# Substitutions in a minibinder against DNA polymerase III subunit psi

The target was the psi subunit of DNA polymerase III from Avibacterium, possibly a single domain of it. Its site combined exposed strands, neighbouring loops and part of a helix, and the 83-residue minibinder met it mainly through its second helix and first strand.

Target sequence: MKRHQLLLQEMGLSQWQLVRPESLQGVVNIPIDEQVRLVIISETENLPTPLLEDILRSLDLKQNEYLAIHFDFIPHLHVSHEVHYWLLSENSEKIHRTLPYCQKALSQWHSPDWKTFMASPQEKRKLWQQIQGINP

Starting binder: GRTVKSPEEFLDLIEKVMEKYIGSVDLSEYREKIISYLEQNPGNRTLIFDFKDGREIEVRLDSNNRVTVKVDGREVPTDDIPL

Modelled complex:
């Protein structure tokens, strides 16, 4: 079984590769804990703490129930269960390339980048409508 | 297991583990992204490094900043690795 699983993983060549001058090439993978219910994908490597605290409060999530990652990390994510995805970007091409990697999605919510989102009551209402399934 | 003081020290430890069991590794392109990931995700700080030769290193940083390292599924000691 392990040999068969390794071969299948090697055939999935969409993984993030490490560049090395003198060593073996490797792939970094990010497993998600079974408690994770929300994956937040953004173009910043550091979402502001106030934004994260607001999201945790609004969705009644504990710190171990969300994962916040950069768009570059999504191909490296190992998703074992259904989760919600929240994508923060205006870059249509980046979003398009990323959606096939959003495996086992219960929902896919879209907002502009975090700076625009935080500055806009309209964007906050649009997100809430998506979360409630009111987004026709 | 070993306790680290920062995401930077954790990555330094990971590079030393890789050198011991795999070979010379350069994480410089991804270092800041991994640090940011660890800082944003205090409740989920696990990374798995899969190499083309089939070797695997799993590293985990728990809520007390205690490190667990597994090489090919087997936990290895980290207390004797100099930083």
């Amino acid at each position: 079984m392990k040999r068969h699983q390794l071969l299948l993983q090697e055939m999935g060549l969409s993984q993030w590769q490490l560049v090395r001058p003198e060593s073996l090439q490797g792939v970094v993978n990010i497993p998600i804990d079974e408690q994770v219910r929300l994956v937040i994908i953004s173009e910043t490597e550091n979402l502001p703490t106030p934004l994260l605290e607001d999201i945790l409060r609004s969705l009644d999530l504990k710190q171990n129930e969300y994962l916040a990652i950069h768009f570059d990390f999504i191909p490296h994510l190992h998703v074992s269960h259904e989760v919600h995805y929240w994508l923060l970007s205006e870059n249509s091409e980046k979003i398009h390339r990323t959606l096939p990697y959003c495996q086992k999605a219960l929902s896919q919510w879209h907002s502009p980048d975090w700076k625009t989102f935080m500055a806009s009551p309209q964007e906050k209402r649009k997100l809430w409508q998506q979360i409630q399934g009111i987004n026709p | 297991g070993r306790t680290v003081k920062s995401p930077e020290e954790f990555l330094d430890l990971i590079e030393k583990v890789m050198e011991k069991y795999i070979g010379s590794v350069d994480l410089s392109e991804y270092r800041e992204k991994i640090i940011s990931y660890l800082e944003q995700n205090p409740g989920n700080r696990t990374l798995i490094f899969d190499f083309k030769d089939g070797r695997e290193i799993e590293v985990r940083l728990d809520s007390n900043n205690r490190v667990t390292v597994k090489v090919d599924g087997r936990e290895v000691p980290t207390d004797d690795i100099p930083l």

Every structure and outcome here was computed, and none was measured at the bench.

## Strand 1 and the loops

On this prediction, Ile22→Val/Leu27→Gln/Phe49→Gly/Asp50→Ala made binding far weaker than in the starting design. Binder Phe49 had rested on target Val28, while Asp50 paired its backbone with target Val27 and hydrogen-bonded to Asn29. The mutant had no reliable placement. Glycine removes packing and tends to destabilize strands, but no single substitution could be blamed.

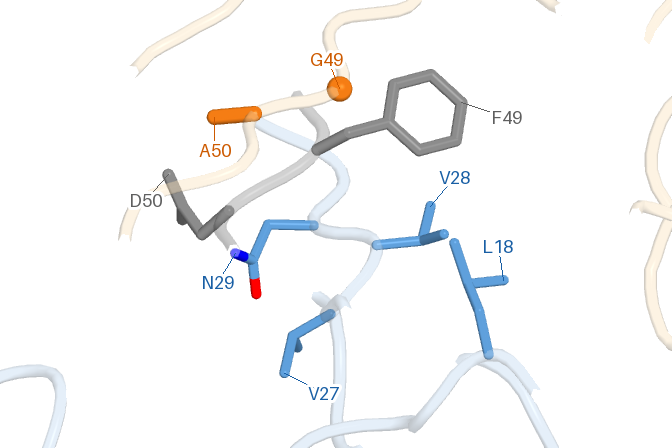
Asp50→Ala and Phe49→Gly laid onto the earlier pose near target Val27, Val28 and Asn29, with old side chains gray, new ones orange and target residues blue. Throughout, dashed lines are the polar contacts of just the one model drawn; only those that persist from model to model count as bonds in the text.

Predicted affinity after Asn41→Trp stood far below that of the running best. This binder loop residue had touched target Leu67 and hydrogen-bonded to the backbone of Ala68. The mutant did not dock convincingly, probably because a bulky indole could not replace a small amide against that backbone.

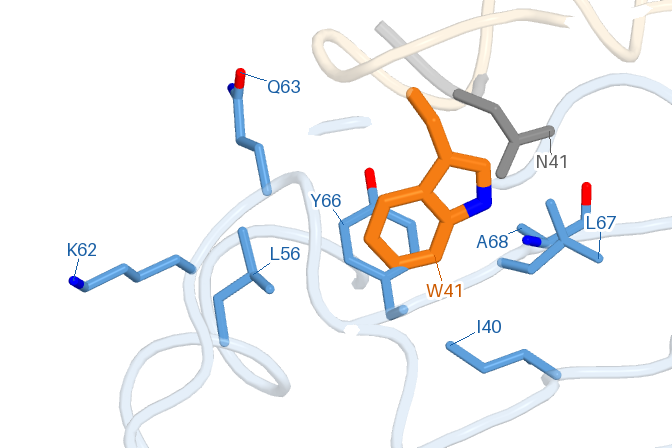
Asn41→Trp laid onto the earlier pose near target Tyr66, Leu67 and Ala68.

Asn64→Asp gave a better binder in the model and was carried forward. Neither residue at this loop position made steady target contact. Binder Asn44 gained a hydrogen bond to the backbone of target Tyr66, so any benefit was presumably indirect.

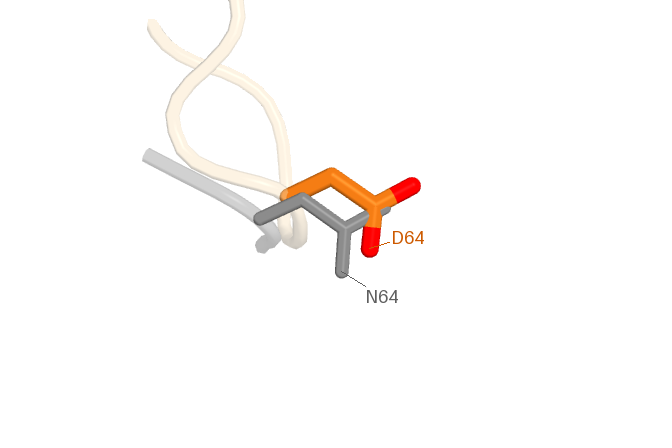
Asn64→Asp, with no target residue close enough to draw.

## Helix 2 and the adjoining strand

Gly23→Ala/Tyr37→Val/Thr46→Phe/Ile48→Leu yielded a far looser predicted binder. Binder Tyr37 had covered target Ile30, Leu67 and Phe73, while Thr46 and Ile48 lay against target Pro31. No dependable pose remained. Shrinking the aromatic residue or crowding the proline could each have contributed.

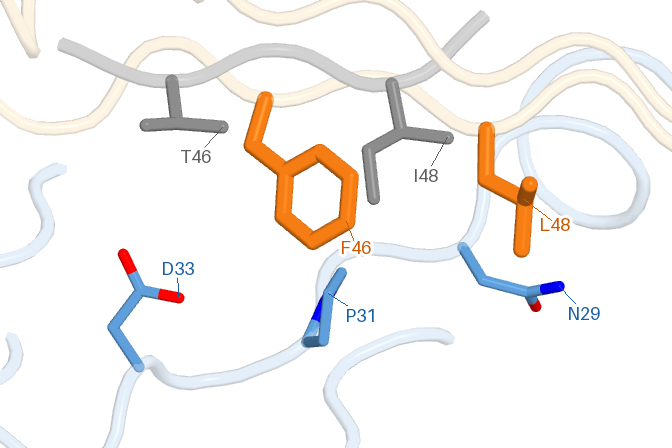
Ile48→Leu and Thr46→Phe near target Asn29, Pro31 and Asp33.

In the model, Tyr37→Phe/Asn41→Arg/Thr46→Val/Asp53→Glu made binding far weaker. The mutant could not be placed with confidence, leaving its contacts with target Ile30, Ala68 and Pro31 unresolved. As with tryptophan, a large residue at binder position 41 may have disrupted the Ala68 hydrogen bond, although it was not isolated here.

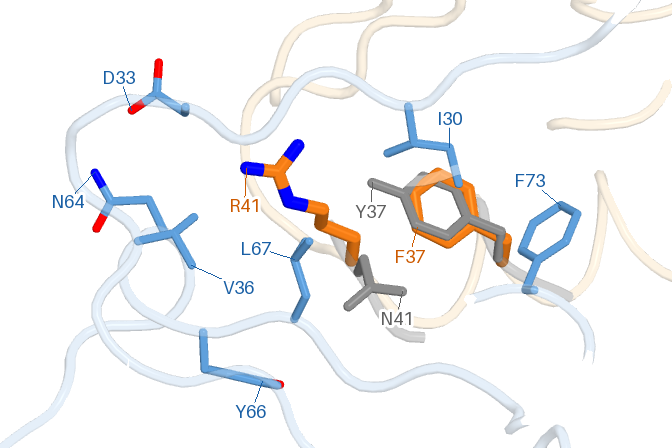
Tyr37→Phe and Asn41→Arg laid onto the earlier pose near target Ile30, Leu67 and Phe73.

Computed affinity after Gln40→Met/Asp50→Glu/Lys52→Phe/Asp53→Ser stood about level with the running best, which was retained. In binder helix 2, Met40 traded glutamine's hydrogen bonds to the backbone of target Glu45, Leu47 and Ala68 for packing against those residues and Ile69. Glu50 preserved the strand pairing. Phe52 removed a positive charge near target Arg20 and lay against Pro21, Gln25 and Gly26. Gains and losses may have cancelled.

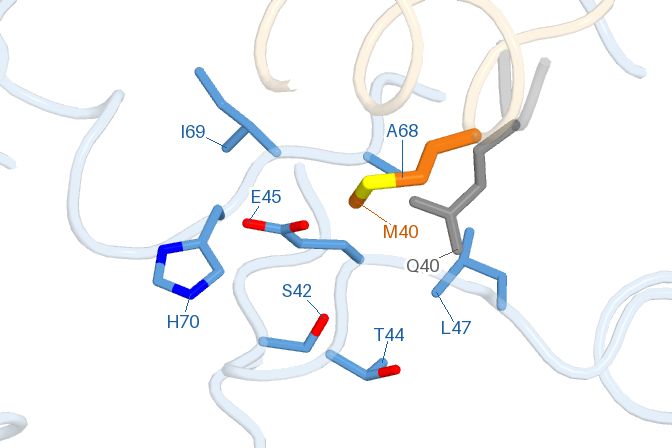
Gln40→Met near target Glu45, Leu47, Ala68 and Ile69.

Lys33→Leu gave a worse predicted binder. The helix 2 lysine had lain against target Phe73, and leucine touched both Phe73 and Asp72. Elsewhere, binder Gln40 and Asn44 lost hydrogen bonds to the backbone of target Leu47 and Tyr66, respectively. In this background, leucine may have seated the helix less well for its polar neighbours.

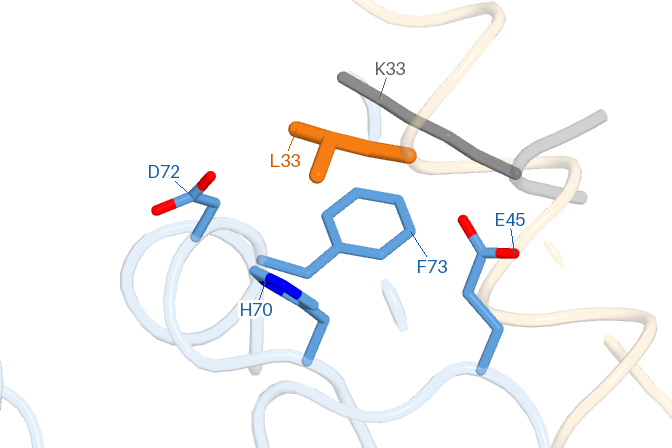
Lys33→Leu near target Asp72 and Phe73.

Ile48→Val yielded a binder modelled as about equivalent to the running best and was not kept. The smaller, still β-branched residue preserved backbone pairing with target Asn29 and packing on Pro31. Binder Asn44 lost its bond to target Tyr66 at no evident cost.

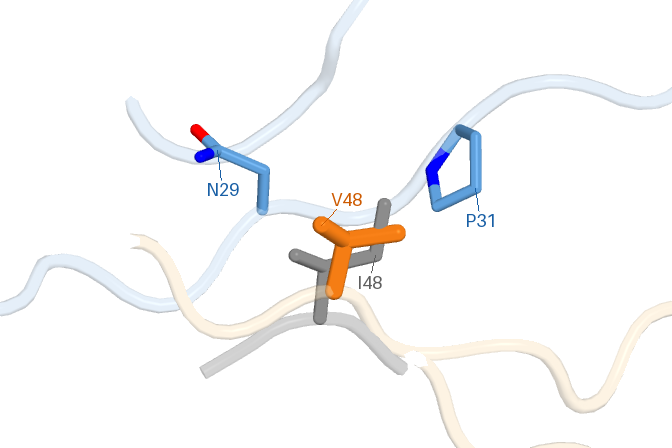
Ile48→Val beside target Asn29 and Pro31.

By prediction, Val25→Pro/Gln40→Ser/Phe49→Leu/Thr78→Val made binding far weaker. No credible pose emerged. Serine was probably too short to span target Glu45, Leu47 and Ala68 as binder Gln40 had, and Leu49 removed the ring from target Val28. Their separate effects were unknown.

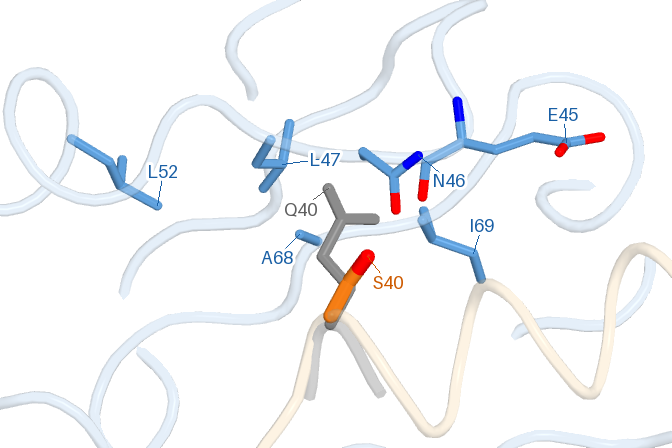
Gln40→Ser near target Glu45, Leu47 and Ala68.

Predicted affinity after Glu32→Lys/Lys33→Leu/Gln40→Met/Ile48→Val stood far above that of the running best, and all four substitutions were carried forward. Binder Leu33 now lay among target Val28, Phe73 and His76, where lysine had reached only Phe73. Met40 replaced polar bonds with packing on target Glu45, Leu47, Ala68, Ile69 and His70. Lys32 only grazed target Phe73, and Val48 kept the strand contacts. Binder Tyr30 and Ser36 also gained contact with target His76 and Phe73, respectively.

Leu33 alone had been unfavorable, Val48 alone neutral, and Met40 part of a neutral set. The gain therefore seemed to depend on the combination, perhaps through better nonpolar seating of the helix, although Lys32 was never tested separately.

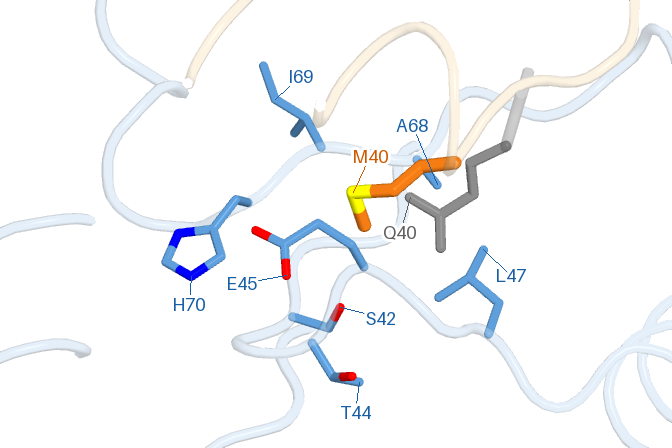
Gln40→Met near target Glu45, Leu47, Ala68, Ile69 and His70.

## The ends of helix 2

Glu39→Arg gave a better computed binder and became the running best. The binder's glutamate had only brushed target Glu45, a like charge, whereas arginine formed a salt bridge with it. Charge complementarity was the likely reason, and binder Tyr30 also settled against target Gly26.

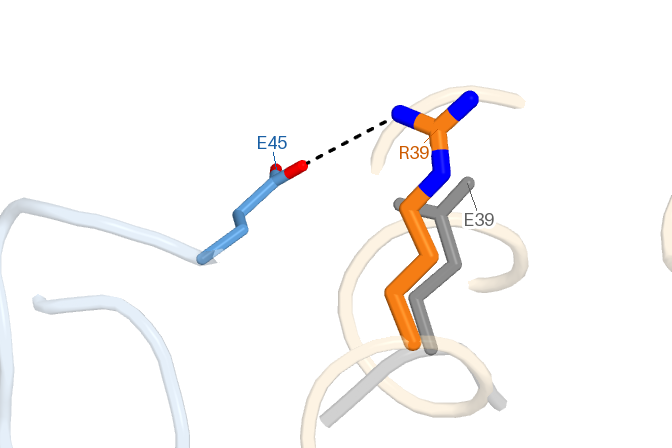
Glu39→Arg beside target Glu45.

Glu29→Lys yielded a far looser binder in the prediction. Binder Glu29 had no steady target contact, and lysine only skimmed target Gln25. However, binder Tyr30 lost its hydrogen bond and packing with target Gly26, and Leu33 left target Val28. The charge reversal may have unsettled this end of the helix.

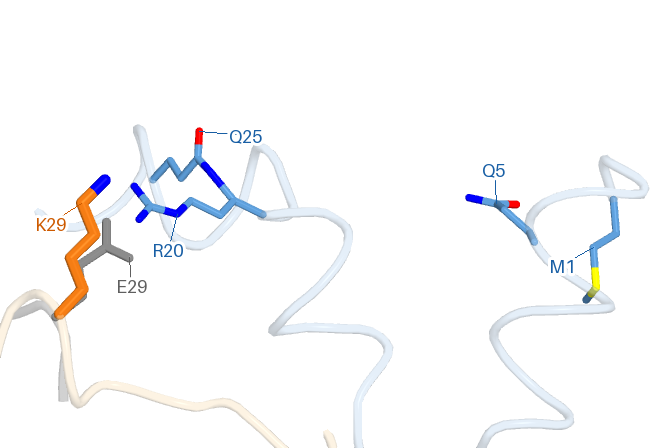
Glu29→Lys near target Arg20 and Gln25.

On this prediction, Arg39→Leu made binding weaker. Leucine still touched target Glu45 but could not form the salt bridge, and binder Tyr30 again lost target Gly26. Arginine's advantage over both leucine and glutamate suggested that this position benefited from positive charge.

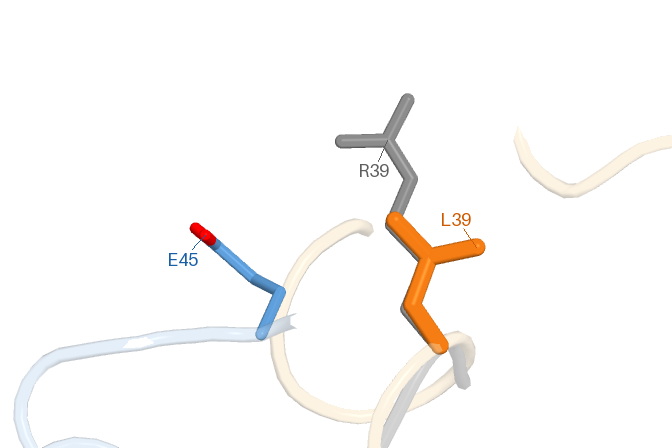
Arg39→Leu beside target Glu45.

Modelled affinity after Asp26→His stood far below that of the running best. Neither residue in this binder loop held a steady target contact, yet the pose shifted. Binder Ile34 and Tyr37 gained target Phe73, while Tyr30 and Leu33 lost target Gly26 and Val28, respectively. The contacts did not reveal what triggered the shift.

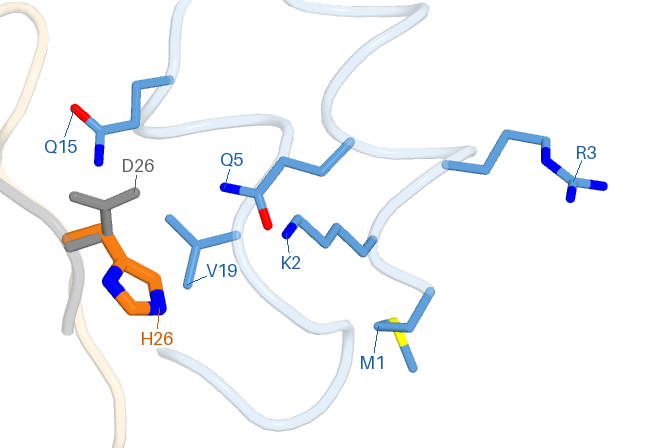
Asp26→His near target Lys2, Arg3 and Gln5.

## Outer loops and the surface around target Gly26

Asp79→Glu gave essentially no change in predicted binding and was not kept. This binder loop position retained its charge and made no steady target contact in either form.

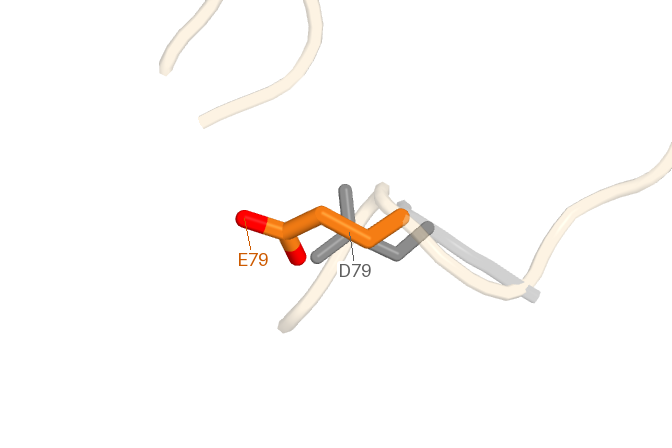
Asp79→Glu, with no target residue close enough to draw.

Phe51→Leu yielded a binder computed to be about equivalent to the running best, which stayed in place. This strand 1 residue exchanged packing on target Gly26 for packing on Leu24, suggesting that either hydrophobic side chain could serve. Binder Leu33 lost target Val28 without an apparent penalty.

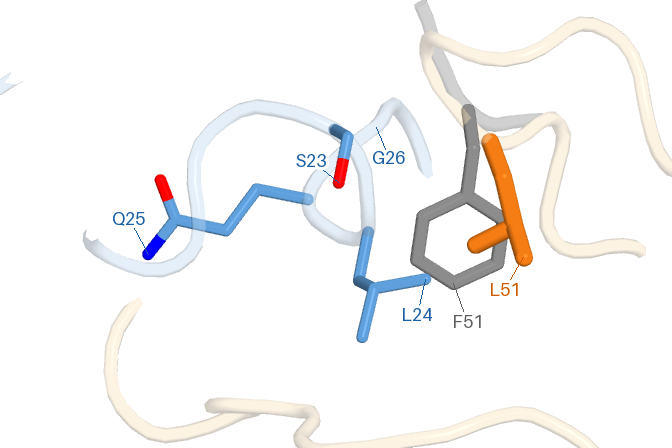
Phe51→Leu near target Leu24 and Gly26.

In the model, Glu29→Ala/Tyr30→Arg/Tyr37→Pro/Asp50→Arg made binding far weaker. Binder Arg30 kept the hydrogen bond to target Gly26 but lacked tyrosine's contacts with Val27 and His76. Pro37, a likely helix breaker, lost target Leu67 and scarcely reached Ile30. Arg50 paired with target Gln25 in place of Val27 and lost the bond to Asn29, while Ala29 made no steady contact. Any of these substitutions could have contributed.

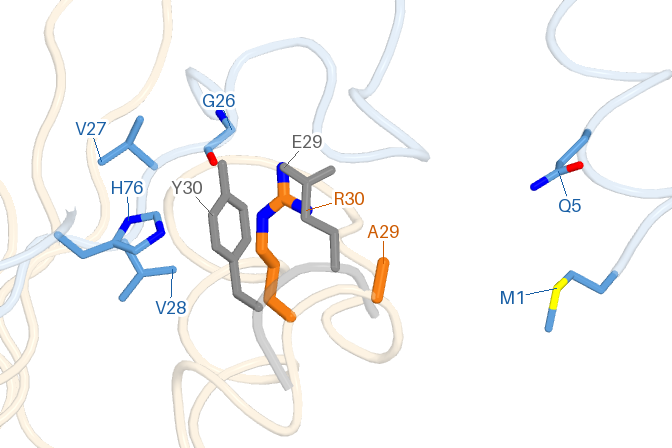
Tyr30→Arg and Glu29→Ala near target Gly26, Val27, Val28 and His76.

## The interface as a whole

The best design carried Glu32→Lys/Lys33→Leu/Glu39→Arg/Gln40→Met/Ile48→Val/Asn64→Asp. Its interface was confidently modelled, and it was predicted to bind far better than the starting design.

Final binder: GRTVKSPEEFLDLIEKVMEKYIGSVDLSEYRKLIISYLRMNPGNRTLVFDFKDGREIEVRLDSDNRVTVKVDGREVPTDDIPL

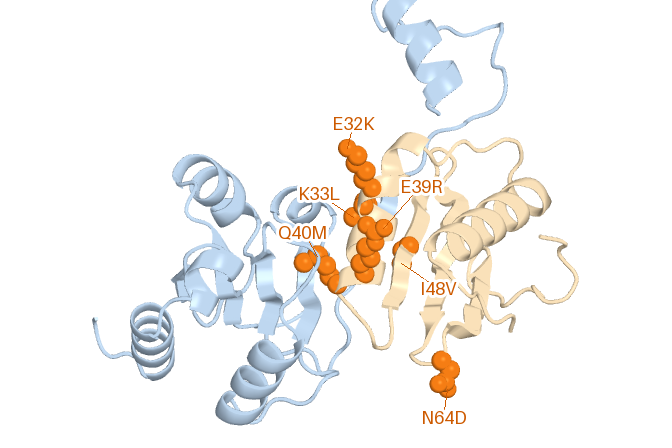
The final complex, with the target pale blue, the binder pale orange and side chains that differ from the start as orange spheres.

Along binder helix 2, the predictions favored Tyr30 against target Gly26 to Val28 and His76, Tyr37 over target Ile30 and Leu67, and a positive residue at 39 facing target Glu45. Nonpolar Leu33 beside target Phe73 and Met40 against target Ala68 to His70 were favored only in a set that included Lys32 and Val48. Just beyond the helix, the small amide of Asn41 suited the backbone of target Ala68.

In binder strand 1, the predictions favored backbone pairing with target Asn29 and Val27, through a β-branched residue at 48 and an acidic one at 50. Thr46 and Phe49 supplied packing on target Pro31 and Val28, respectively, and position 51 accepted phenylalanine or leucine. Away from direct contact, Asp26, Glu29 and Asp64 were preferred to the alternatives tried.

The predictions argued against bulk at binder position 41, Leu33 on its own, loss of the positive charge at 39, histidine at 26 and lysine at 29. Replacing Tyr37 or Phe49, or shortening residue 40 to serine, also looked risky, though that evidence came only from combined substitutions.